The target is a matrixin from an unclassified Nocardioides species.

Target sequence: MPTALTITLTATPARADIWPAPGIVPDRGTHTYCWAPDYPPNGTVQGESIASMTNFQSQTGVGVAMHSPCQTGTDVRIGQEFLGIQAWGSTQCAVTNPSTGFCDRWRVRINFSELRNYGGVTEYAARKTVCHEIGHTAGMAHYGNGDPYYASPDSYDSCMISGYQGGGQAWTRTYGAHHIAHVQSWW

Starting binder sequence: MKVYIFDDFFMGDEEPYRELAEELLARKEELLGMSDEEAEREMVRLFREFGFDEEFIRRVFRMIREEAKEKGISYAEVMFMDVKIFREWERERR

Predicted starting complex, target first:
């Protein structure tokens, strides 16, 4: 009988999320970065970017490498720029490979002007924001914006949470296990 | 070419800011014609009228003054850079 069979499954704890984030597919291989010549980062953004890329490699196993200067094939151009009064940072795919849909070049911009005008420690806020934007270059979405909340009481402890974080807690500069698993599966 | 943007935005209530941005745009040439001191007073008044709290306003205008000095442009010009960025973001959001 072709009657639709209703299957009662064991409770599914979280709905599937979208991976990579819609419309942008990260390139595989060594994840390379450089300092954008047209929106160059200051020393604080540079230092926090190196730390964040090192953490990304440590948590995910994806190799990272800095290029100096930027090369045509460098995956991520990191810098700083005024992005208005409401944005802490931004990630864009600047160059898409038309054959694969992969992003060949990411533009990461840190709104340092805004980060230094909150009550927290600017360096910690820059670390969190760079961590967040680097996560986007690896295919991560925001919690609550295309990613399901994988709540336990502790599951919001990730730099991919939206917002200013200037307190220096270690979780503000690391990724959650859910996102790490997706990166490892993709790469 | 379409550019996909992933921003770390303050995800507060967008409706008051959208309404403020519309009012600012309606008065753009007037505001651009003011001195920085006059423009700041008027724009602060508008932020208050649209319900933004004093701590947010102080932070915003400190940032506007710093950006204006760094870029060699007026306070109103910085404000309209922000309005432009916000409106572009609204158009690109899916």
């Amino acid at each position: 009988m072709p009657t639709a069979l209703t299957i009662t499954l064991t409770a599914t704890p979280a709905r599937a999320d979208i991976w990579p984030a819609p419309g942008i597919v990260p390139d595989r291989g060594t994840h390379t970065y450089c300092w954008a010549p047209d929106y160059p980062p200051n020393g604080t953004v540079q230092g926090e970017s190196i730390a964040s890329m090192t953490n990304f490699q440590s948590q995910t196993g994806v190799g990272v490498a800095m290029h100096s200067p930027c090369q045509t094939g460098t995956d991520v151009r990191i810098g700083q720029e005024f992005l208005g009064i409401q944005a802490w940072g931004s990630t864009q795919c600047a160059v898409t490979n038309p054959s694969t849909g992969f992003c060949d070049r990411w533009r990461v911009r840190i709104n340092f002007s805004e980060l230094r005008n909150y009550g927290g420690v600017t360096e910690y806020a820059a670390r969190k924001t760079v961590c967040h934007e680097i996560g986007h270059t690896a295919g991560m979405a925001h919690y609550g914006n295309g990613d399901p909340y994988y709540a336990s009481p502790d599951s919001y402890d990730s730099c991919m949470i939206s917002g200013y974080q200037g307190g220096g807690q270690a979780w503000t500069r690391t990724y959650g296990a859910h996102h790490i698993a997706h990166v490892q599966s993709w790469w | 070419m379409k550019v996909y943007i992933f921003d770390d935005f303050f995800m507060g209530d967008e409706e008051p800011y959208r309404e403020l941005a519309e009012e600012l745009l309606a008065r753009k040439e007037e505001l651009l014609g003011m001195s920085d001191e006059e423009a700041e007073r008027e724009m602060v008044r508008l932020f208050r009228e649209f319900g933004f709290d004093e701590e947010f306003i102080r932070r915003v205008f400190r940032m506007i003054r710093e950006e204006a000095k760094e870029k060699g442009i007026s306070y109103a010009e910085v404000m309209f850079m922000d309005v432009k960025i916000f409106r572009e973001w609204e158009r690109e959001r899916r």

The structures and binding outcomes below were all computed: a structure prediction model built each complex, and each effect was judged from how it scored the interface, not from a measurement.

The first design combined F9->W and V60->Y. In the starting binder, F9 sat in the loop after strand 1 and packed against the target's Q86 and A87, while V60, on helix 3, packed against the target's I85. Introduced into this binder, the pair was predicted to be a severe setback for binding, so the starting binder remained the baseline. The model could not place W9 or Y60 reliably, so there were no new contacts to read. Both new side chains are larger than the old ones, and crowding is a possible reason.

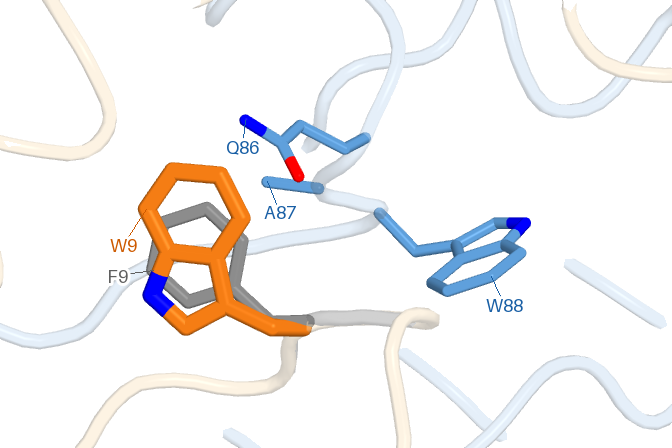
Close-up of F9->W, with the old side chain in gray, the new one in orange and the target's Q86, A87 and W88 in blue. Here and below, any dashes link polar atoms that lie close in one sampled model; the description keeps to bonds found in a majority of the models.

The next design carried F6->L, K71->R and D82->S. On strand 1, F6 packed on the target's A21, I24 and H136 and paired backbone to backbone with T91. K71, on helix 3, only grazed the target's F82. D82, on helix 4, packed on G84 and I85, and its side chain hydrogen-bonded to the backbone of I85. Under this triple variant, interaction with the target was predicted to be plainly favoured, and all three mutations entered the baseline. L6 kept T91 and H136 but gave up A21 and I24; R71 still only grazed F82. S82 kept its bond to I85 and added hydrogen bonds to the target's Q86. Those extra bonds may have helped, though the three changes were not tested apart.

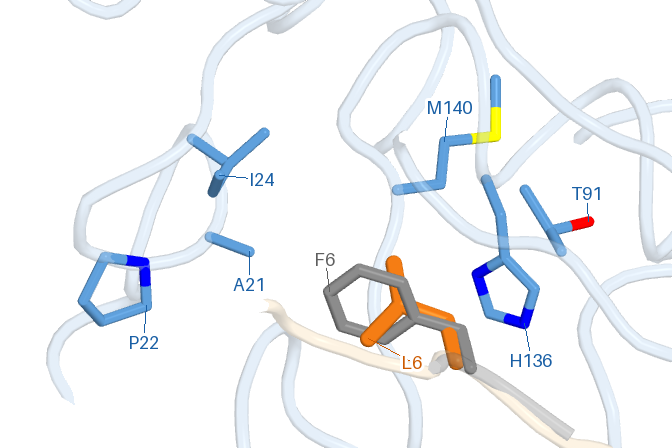
Close-up of F6->L beside the target's I24, T91 and H136.

Next came D7->N with M63->P. D7, on strand 1, hydrogen-bonded to the target's S90 and, through its own backbone, to H142. M63, on helix 3, packed on the target's F82, I85, S113 and E114. In terms of binding the target, this pair presumably made the binder far inferior to the baseline, which stayed as it was. N7 kept the S90 bond but lost H142, and P63 packed only on E114 and N117. Proline fits poorly inside a helix, a likely source of trouble, although D7->N was changed at the same time.

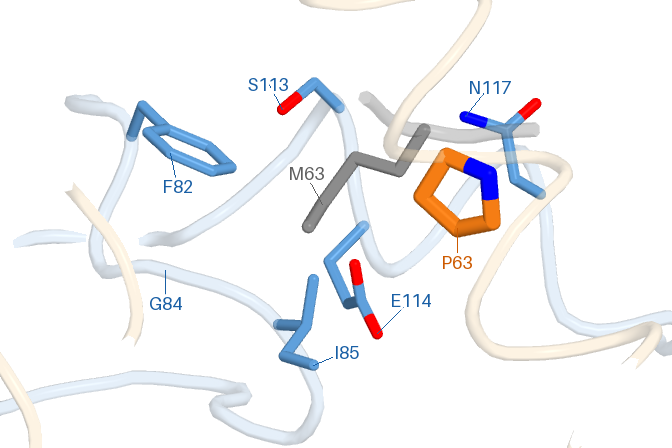
Close-up of M63->P, with the target's F82, I85, S113, E114 and N117 among the residues drawn.

Another design paired Y4->W with V78->Q. Y4, on strand 1, packed on the target's I24, and V78, on helix 4, packed on F82. The log entry for this variant read: binder likely much looser than the baseline. The baseline was therefore kept. Neither new side chain could be placed with any confidence. Glutamine is polar where valine had met a greasy phenylalanine, and tryptophan is bulkier than tyrosine; either may have contributed.

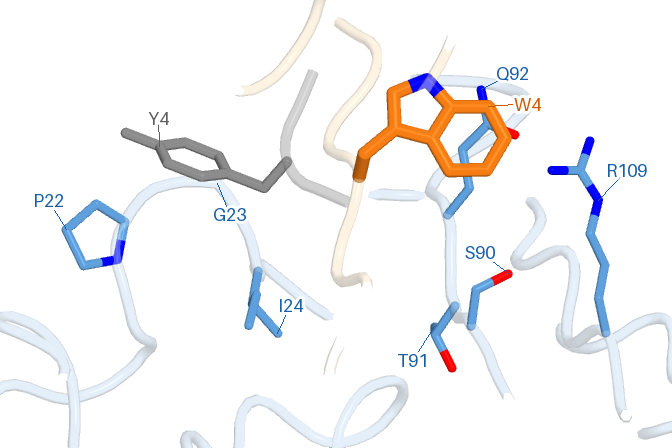
Close-up of Y4->W near the target's I24, T91, Q92 and R109.

Helix 3 was then changed twice, with M63->V and E66->S. M63 still packed on the target's F82, I85, S113 and E114, and E66 formed a salt bridge with R116. Entered as a variant, the pair drew a predicted verdict of plainly stabilizing for binding, and both mutations joined the baseline. The binder shifted on the target. V63 packed on E114 and N117, S66 hydrogen-bonded to R116, and the side chain of R62 gained a bond to the backbone of Y118. D7 lost its bond to S90, and D8 lost contacts with W88 and H132. The contacts alone do not explain the gain, since a salt bridge was given up along the way.

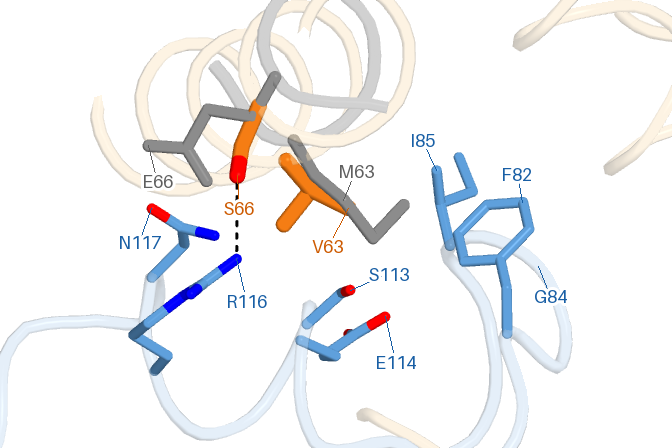
Close-up of M63->V and E66->S, with the target's F82, E114, R116 and N117 among the residues drawn.

The following design held R62->V and E67->K, also on helix 3. The side chain of R62 hydrogen-bonded to the backbone of the target's N117 and Y118; E67 packed on F82 and S113 and hydrogen-bonded to S113. For this mutation pair, the predicted binding call was strongly weakened relative to the baseline, and neither change was kept. V62 hardly met N117. K67 held its bond to S113 and its packing on F82, while V78 lost F82 as the pose moved. Valine's side chain cannot hydrogen-bond, so the loss at 62 is a reasonable suspect, but the pair was not separated.

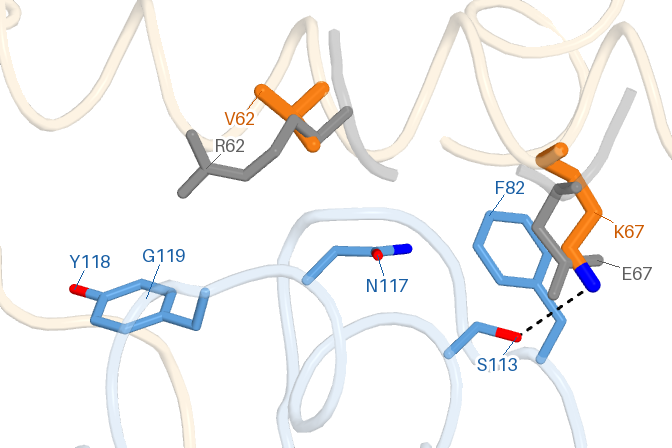
Close-up of R62->V and E67->K beside the target's F82, S113, N117 and Y118.

F50->Y and E70->D came next. F50, on helix 2, had no steady contact with the target, and E70, on helix 3, only brushed R116. Introduced into this binder, the two together were predicted to be a plain improvement for binding, and both were carried forward. Y50 still made no steady contact, but D70 formed a salt bridge with the target's R116. Pairing opposite charges is a plausible reason, with the caution that E70 carried the same charge and that F50->Y was present too.

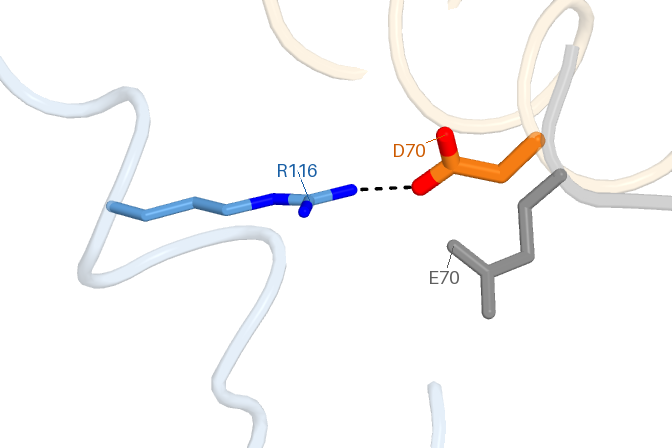
Close-up of E70->D and the target's R116.

A further design made R58->D and V60->A on helix 3. R58 had no steady target contact; V60 packed on the target's I85. Under this variant, interaction with the target was predicted to be essentially unaffected, and the baseline was left alone. A60 still packed on I85, joined there by the binder's F47 and M79. V3 lost its backbone pairing with C93 and its packing on W106, and L6 lost A87. Alanine is smaller than valine but still nonpolar, which may be why the swap was tolerated.

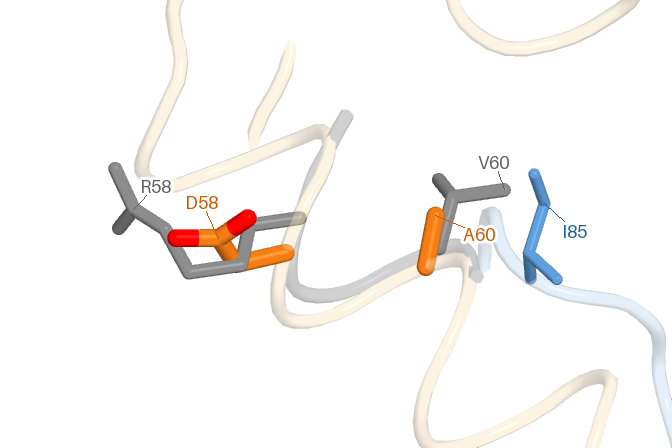
Close-up of V60->A and R58->D, with the target's I85 drawn.

Three mutations followed: Y4->F, F9->I and E67->M. In the baseline, Y4 packed on the target's Q92 and hydrogen-bonded to R109. F9 packed on I85, Q86 and W88 and paired with the backbone of Q86. E67 packed on F82 and S113 and hydrogen-bonded to S113. In terms of binding the target, this set presumably made the binder plainly inferior to the baseline, which did not change. F4 kept Q92 but not R109, M67 kept its packing but not its hydrogen bond, and I9 lost I85. Neither phenylalanine nor methionine could replace the lost side-chain hydrogen bonds, a likely part of the cost.

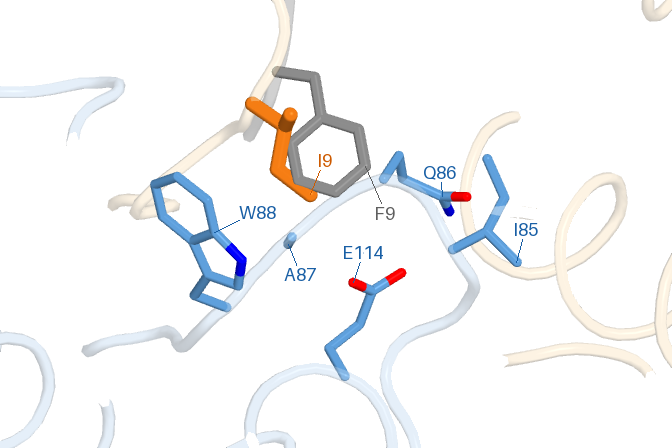
Close-up of F9->I, with the target's I85, Q86, A87 and W88 among the residues drawn.

The next design changed two loop residues, F52->M and R94->E, neither of which had steady contact with the target. The log entry gave a plain call: binder likely looser than the baseline. Both were dropped. M52 and E94 made no steady contact either. Elsewhere, V3 lost C93 and W106 and Y4 lost Q92, while F47 gained I85 and R62 gained N117. These contacts do not settle the matter, because the same V3 losses accompanied the neutral R58->D, V60->A design.

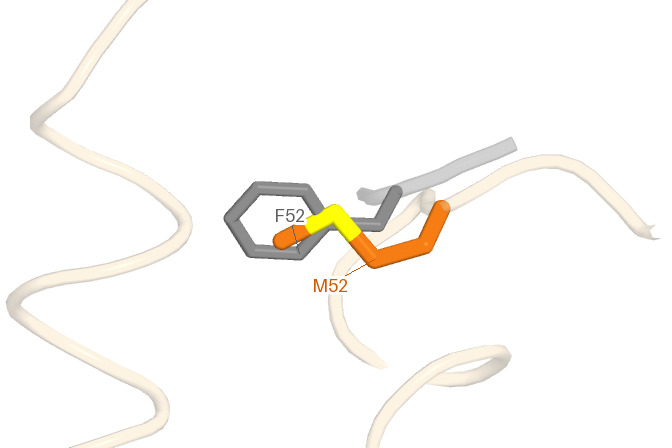
Close-up of F52->M, where no target residue lies close enough to be drawn.

Then came Y17->F, S66->P and E92->S. Y17, on helix 1, packed on the target's I85 and hydrogen-bonded to Q86. S66 hydrogen-bonded to R116 and N117, and the binder's E92, on helix 4, hydrogen-bonded to the target's Q92. Entered as a variant, the triple change received a predicted verdict of strongly destabilizing for binding, and the baseline stood. F17 kept only I85, P66 scarcely met N117, and S92 had no steady contact. D8 did gain a salt bridge with the target's K128, but V3 lost G23, C93 and W106. The loss of hydrogen bonds at all three mutated positions probably mattered, and their shares cannot be divided.

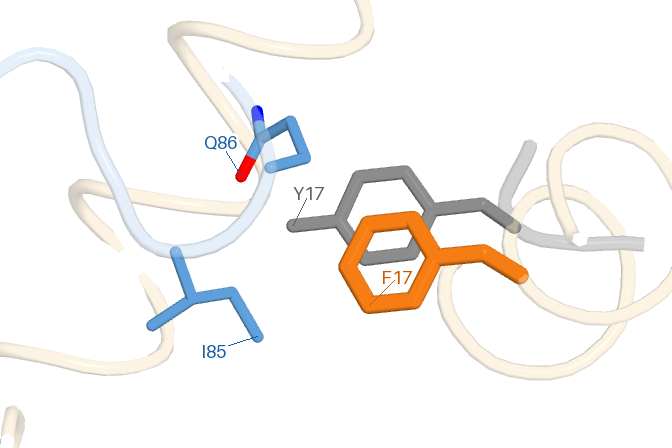
Close-up of Y17->F with the target's I85 and Q86.

D7->G was tried with D13->N. D7 now paired backbone to backbone with the target's W88 and G89 and packed on H132, with its negative charge near that of E133. D13, in a loop, had no steady contact. For this mutation pair, the predicted binding call was plainly weakened relative to the baseline, so D7 and D13 stayed. G7 kept only a backbone hydrogen bond, now to H142, and N13 touched nothing steadily. L6 gained I24, T91 and H136, while V3 and Y4 lost contacts. Glycine has no side chain to pack and is unusually flexible, which may have loosened this strand.

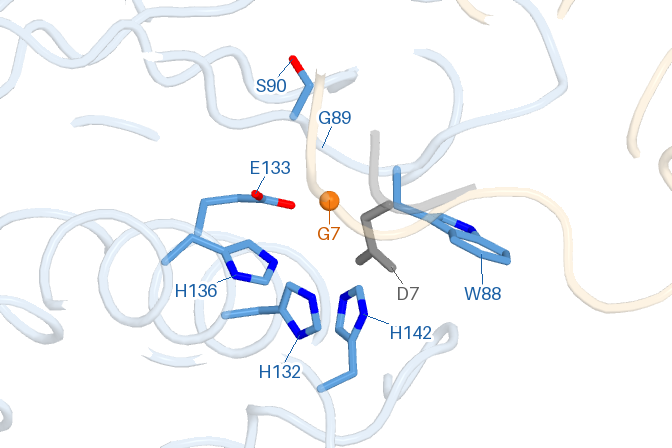
Close-up of D7->G, with the target's W88, G89, H132, E133 and H142 among the residues drawn.

The next pair was D8->H and F9->V. D8, on strand 1, packed on the target's A87; F9 packed on I85, Q86 and W88 and paired with the backbone of Q86. Introduced into this binder, the two were predicted to be a severe setback for binding, and the baseline was retained. The model found no dependable placement for H8 or V9. Valine is much smaller than phenylalanine and not aromatic, so it may have filled the site poorly, but D8->H could equally have contributed.

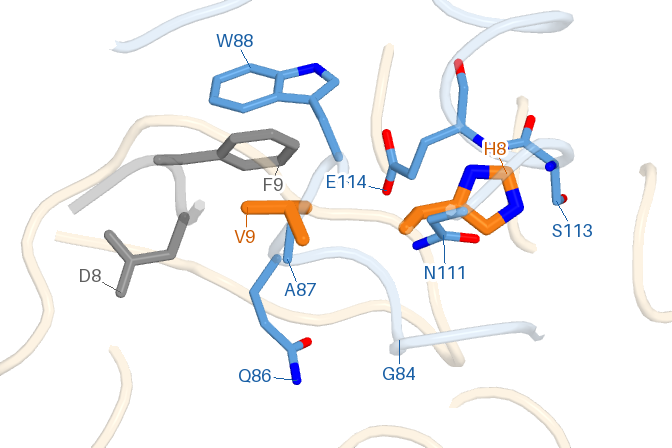
Close-up of F9->V and D8->H, laid onto the earlier design's pose, with the target's Q86, A87 and W88 among the residues drawn.

D7->R and F9->Y were tested together, starting from the same D7 contacts with W88, G89 and H132 and the same F9 contacts with I85, Q86 and W88. Under this variant, interaction with the target was predicted to be plainly disfavoured, and neither mutation was adopted. R7 lost all of the old D7 contacts and sat near the target's R109. Y9 packed on Q86 and A87 but lost its backbone pairing. D8 gained W88 and H132, while Y4 lost its bond to R109. Placing arginine near another arginine brings like charges together, a probable penalty.

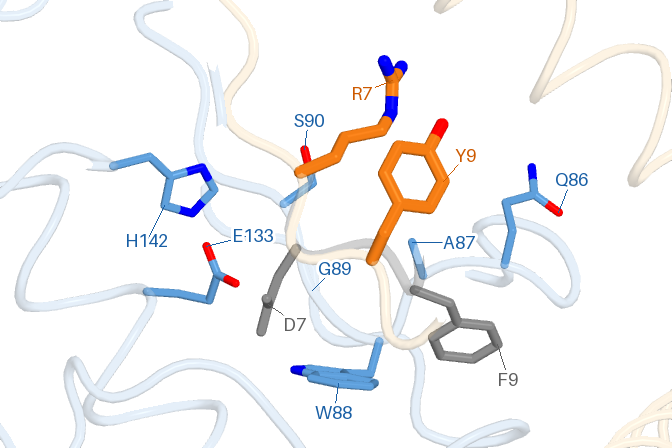
Close-up of D7->R and F9->Y, with the target's Q86, A87, W88, G89 and E133 among the residues drawn.

Another design joined R59->F, M79->F and S82->T. R59, on helix 3, packed on the target's Y118; M79, on helix 4, just reached I85; S82 packed on G84 and I85 and hydrogen-bonded to I85 and Q86. In terms of binding the target, the trio presumably left the binder about on par with the baseline, which was kept. F59 packed on W88, E114, N117 and Y118, and F79 had no steady contact. T82 packed on F82, G84 and I85 without the hydrogen bonds. Wider packing by F59 may have offset what was lost at 82.

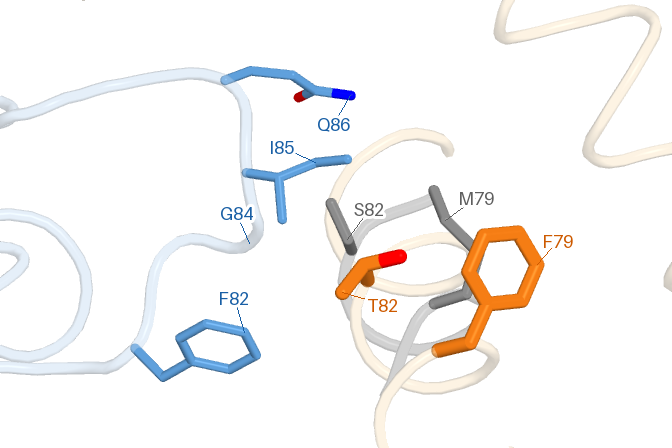
Close-up of S82->T and M79->F near the target's F82, G84, I85 and Q86.

I5->Q and L6->E altered strand 1. I5 paired backbone to backbone with the target's T91 and packed on H136; L6 packed on A87. The log entry gave another plain call: binder likely looser than the baseline. The baseline was unchanged. The pose shifted, Q5 lost steady contact, and E6 only skimmed the target's E133. D8 gained a hydrogen bond to the backbone of G163, but V3 lost G23, C93 and W106. Replacing two greasy side chains with polar or charged ones, one of them near a like charge, probably hurt.

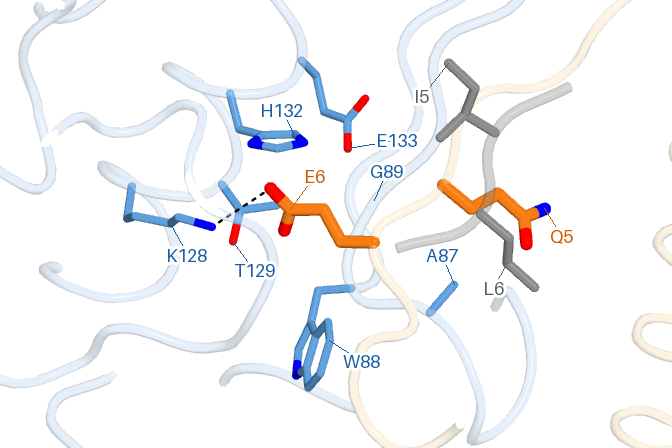
Close-up of I5->Q and L6->E, with the old binder laid onto the new pose and the target's A87, W88, H132 and E133 among the residues drawn.

The best design overall was thus the baseline completed by F50->Y and E70->D. It carried seven mutations: F6->L, F50->Y, M63->V, E66->S, E70->D, K71->R and D82->S. It was predicted to bind far better than the starting binder, with a confidently modelled interface.

Best binder sequence: MKVYILDDFFMGDEEPYRELAEELLARKEELLGMSDEEAEREMVRLFREYGFDEEFIRRVFRVIRSEAKDRGISYAEVMFMSVKIFREWERERR

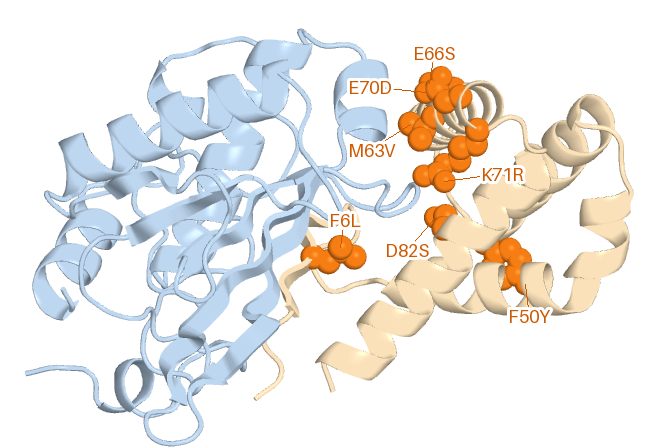
The whole complex, with the target in pale blue, the binder in pale orange and the side chains that differ from the start as orange spheres.

What, then, does this target want from a binder? The predictions favor a strand running along the target's W88 to C93, with nonpolar residues at 5 and 6 and aspartate at 7. Asparagine, glycine and arginine at 7 all appeared in weaker designs, though never alone. They also favor phenylalanine at 9, against I85, Q86 and W88: tryptophan, isoleucine, valine and tyrosine each featured in a losing design, always with company. Tyrosine at 4, which can reach R109, fared better than designs carrying tryptophan or phenylalanine there.

On helix 3, the predictions favor a small nonpolar residue at 60 against I85, valine at 63, arginine at 62 for the backbone of N117 and Y118, and glutamate at 67 for S113. Near the target's R116, serine at 66 and aspartate at 70 were kept. Proline at 63 or 66 is best avoided, since both designs that placed it in this helix fell far behind. On helix 4, a nonpolar residue at 78 suits F82, and a small polar one at 82 suits G84 to Q86, with threonine apparently tolerated. Y17 and E92 look worth keeping for their hydrogen bonds, but they were changed only alongside S66->P. Finally, positions without target contact are not automatically free: F52->M with R94->E was predicted to weaken binding for reasons the contacts leave open.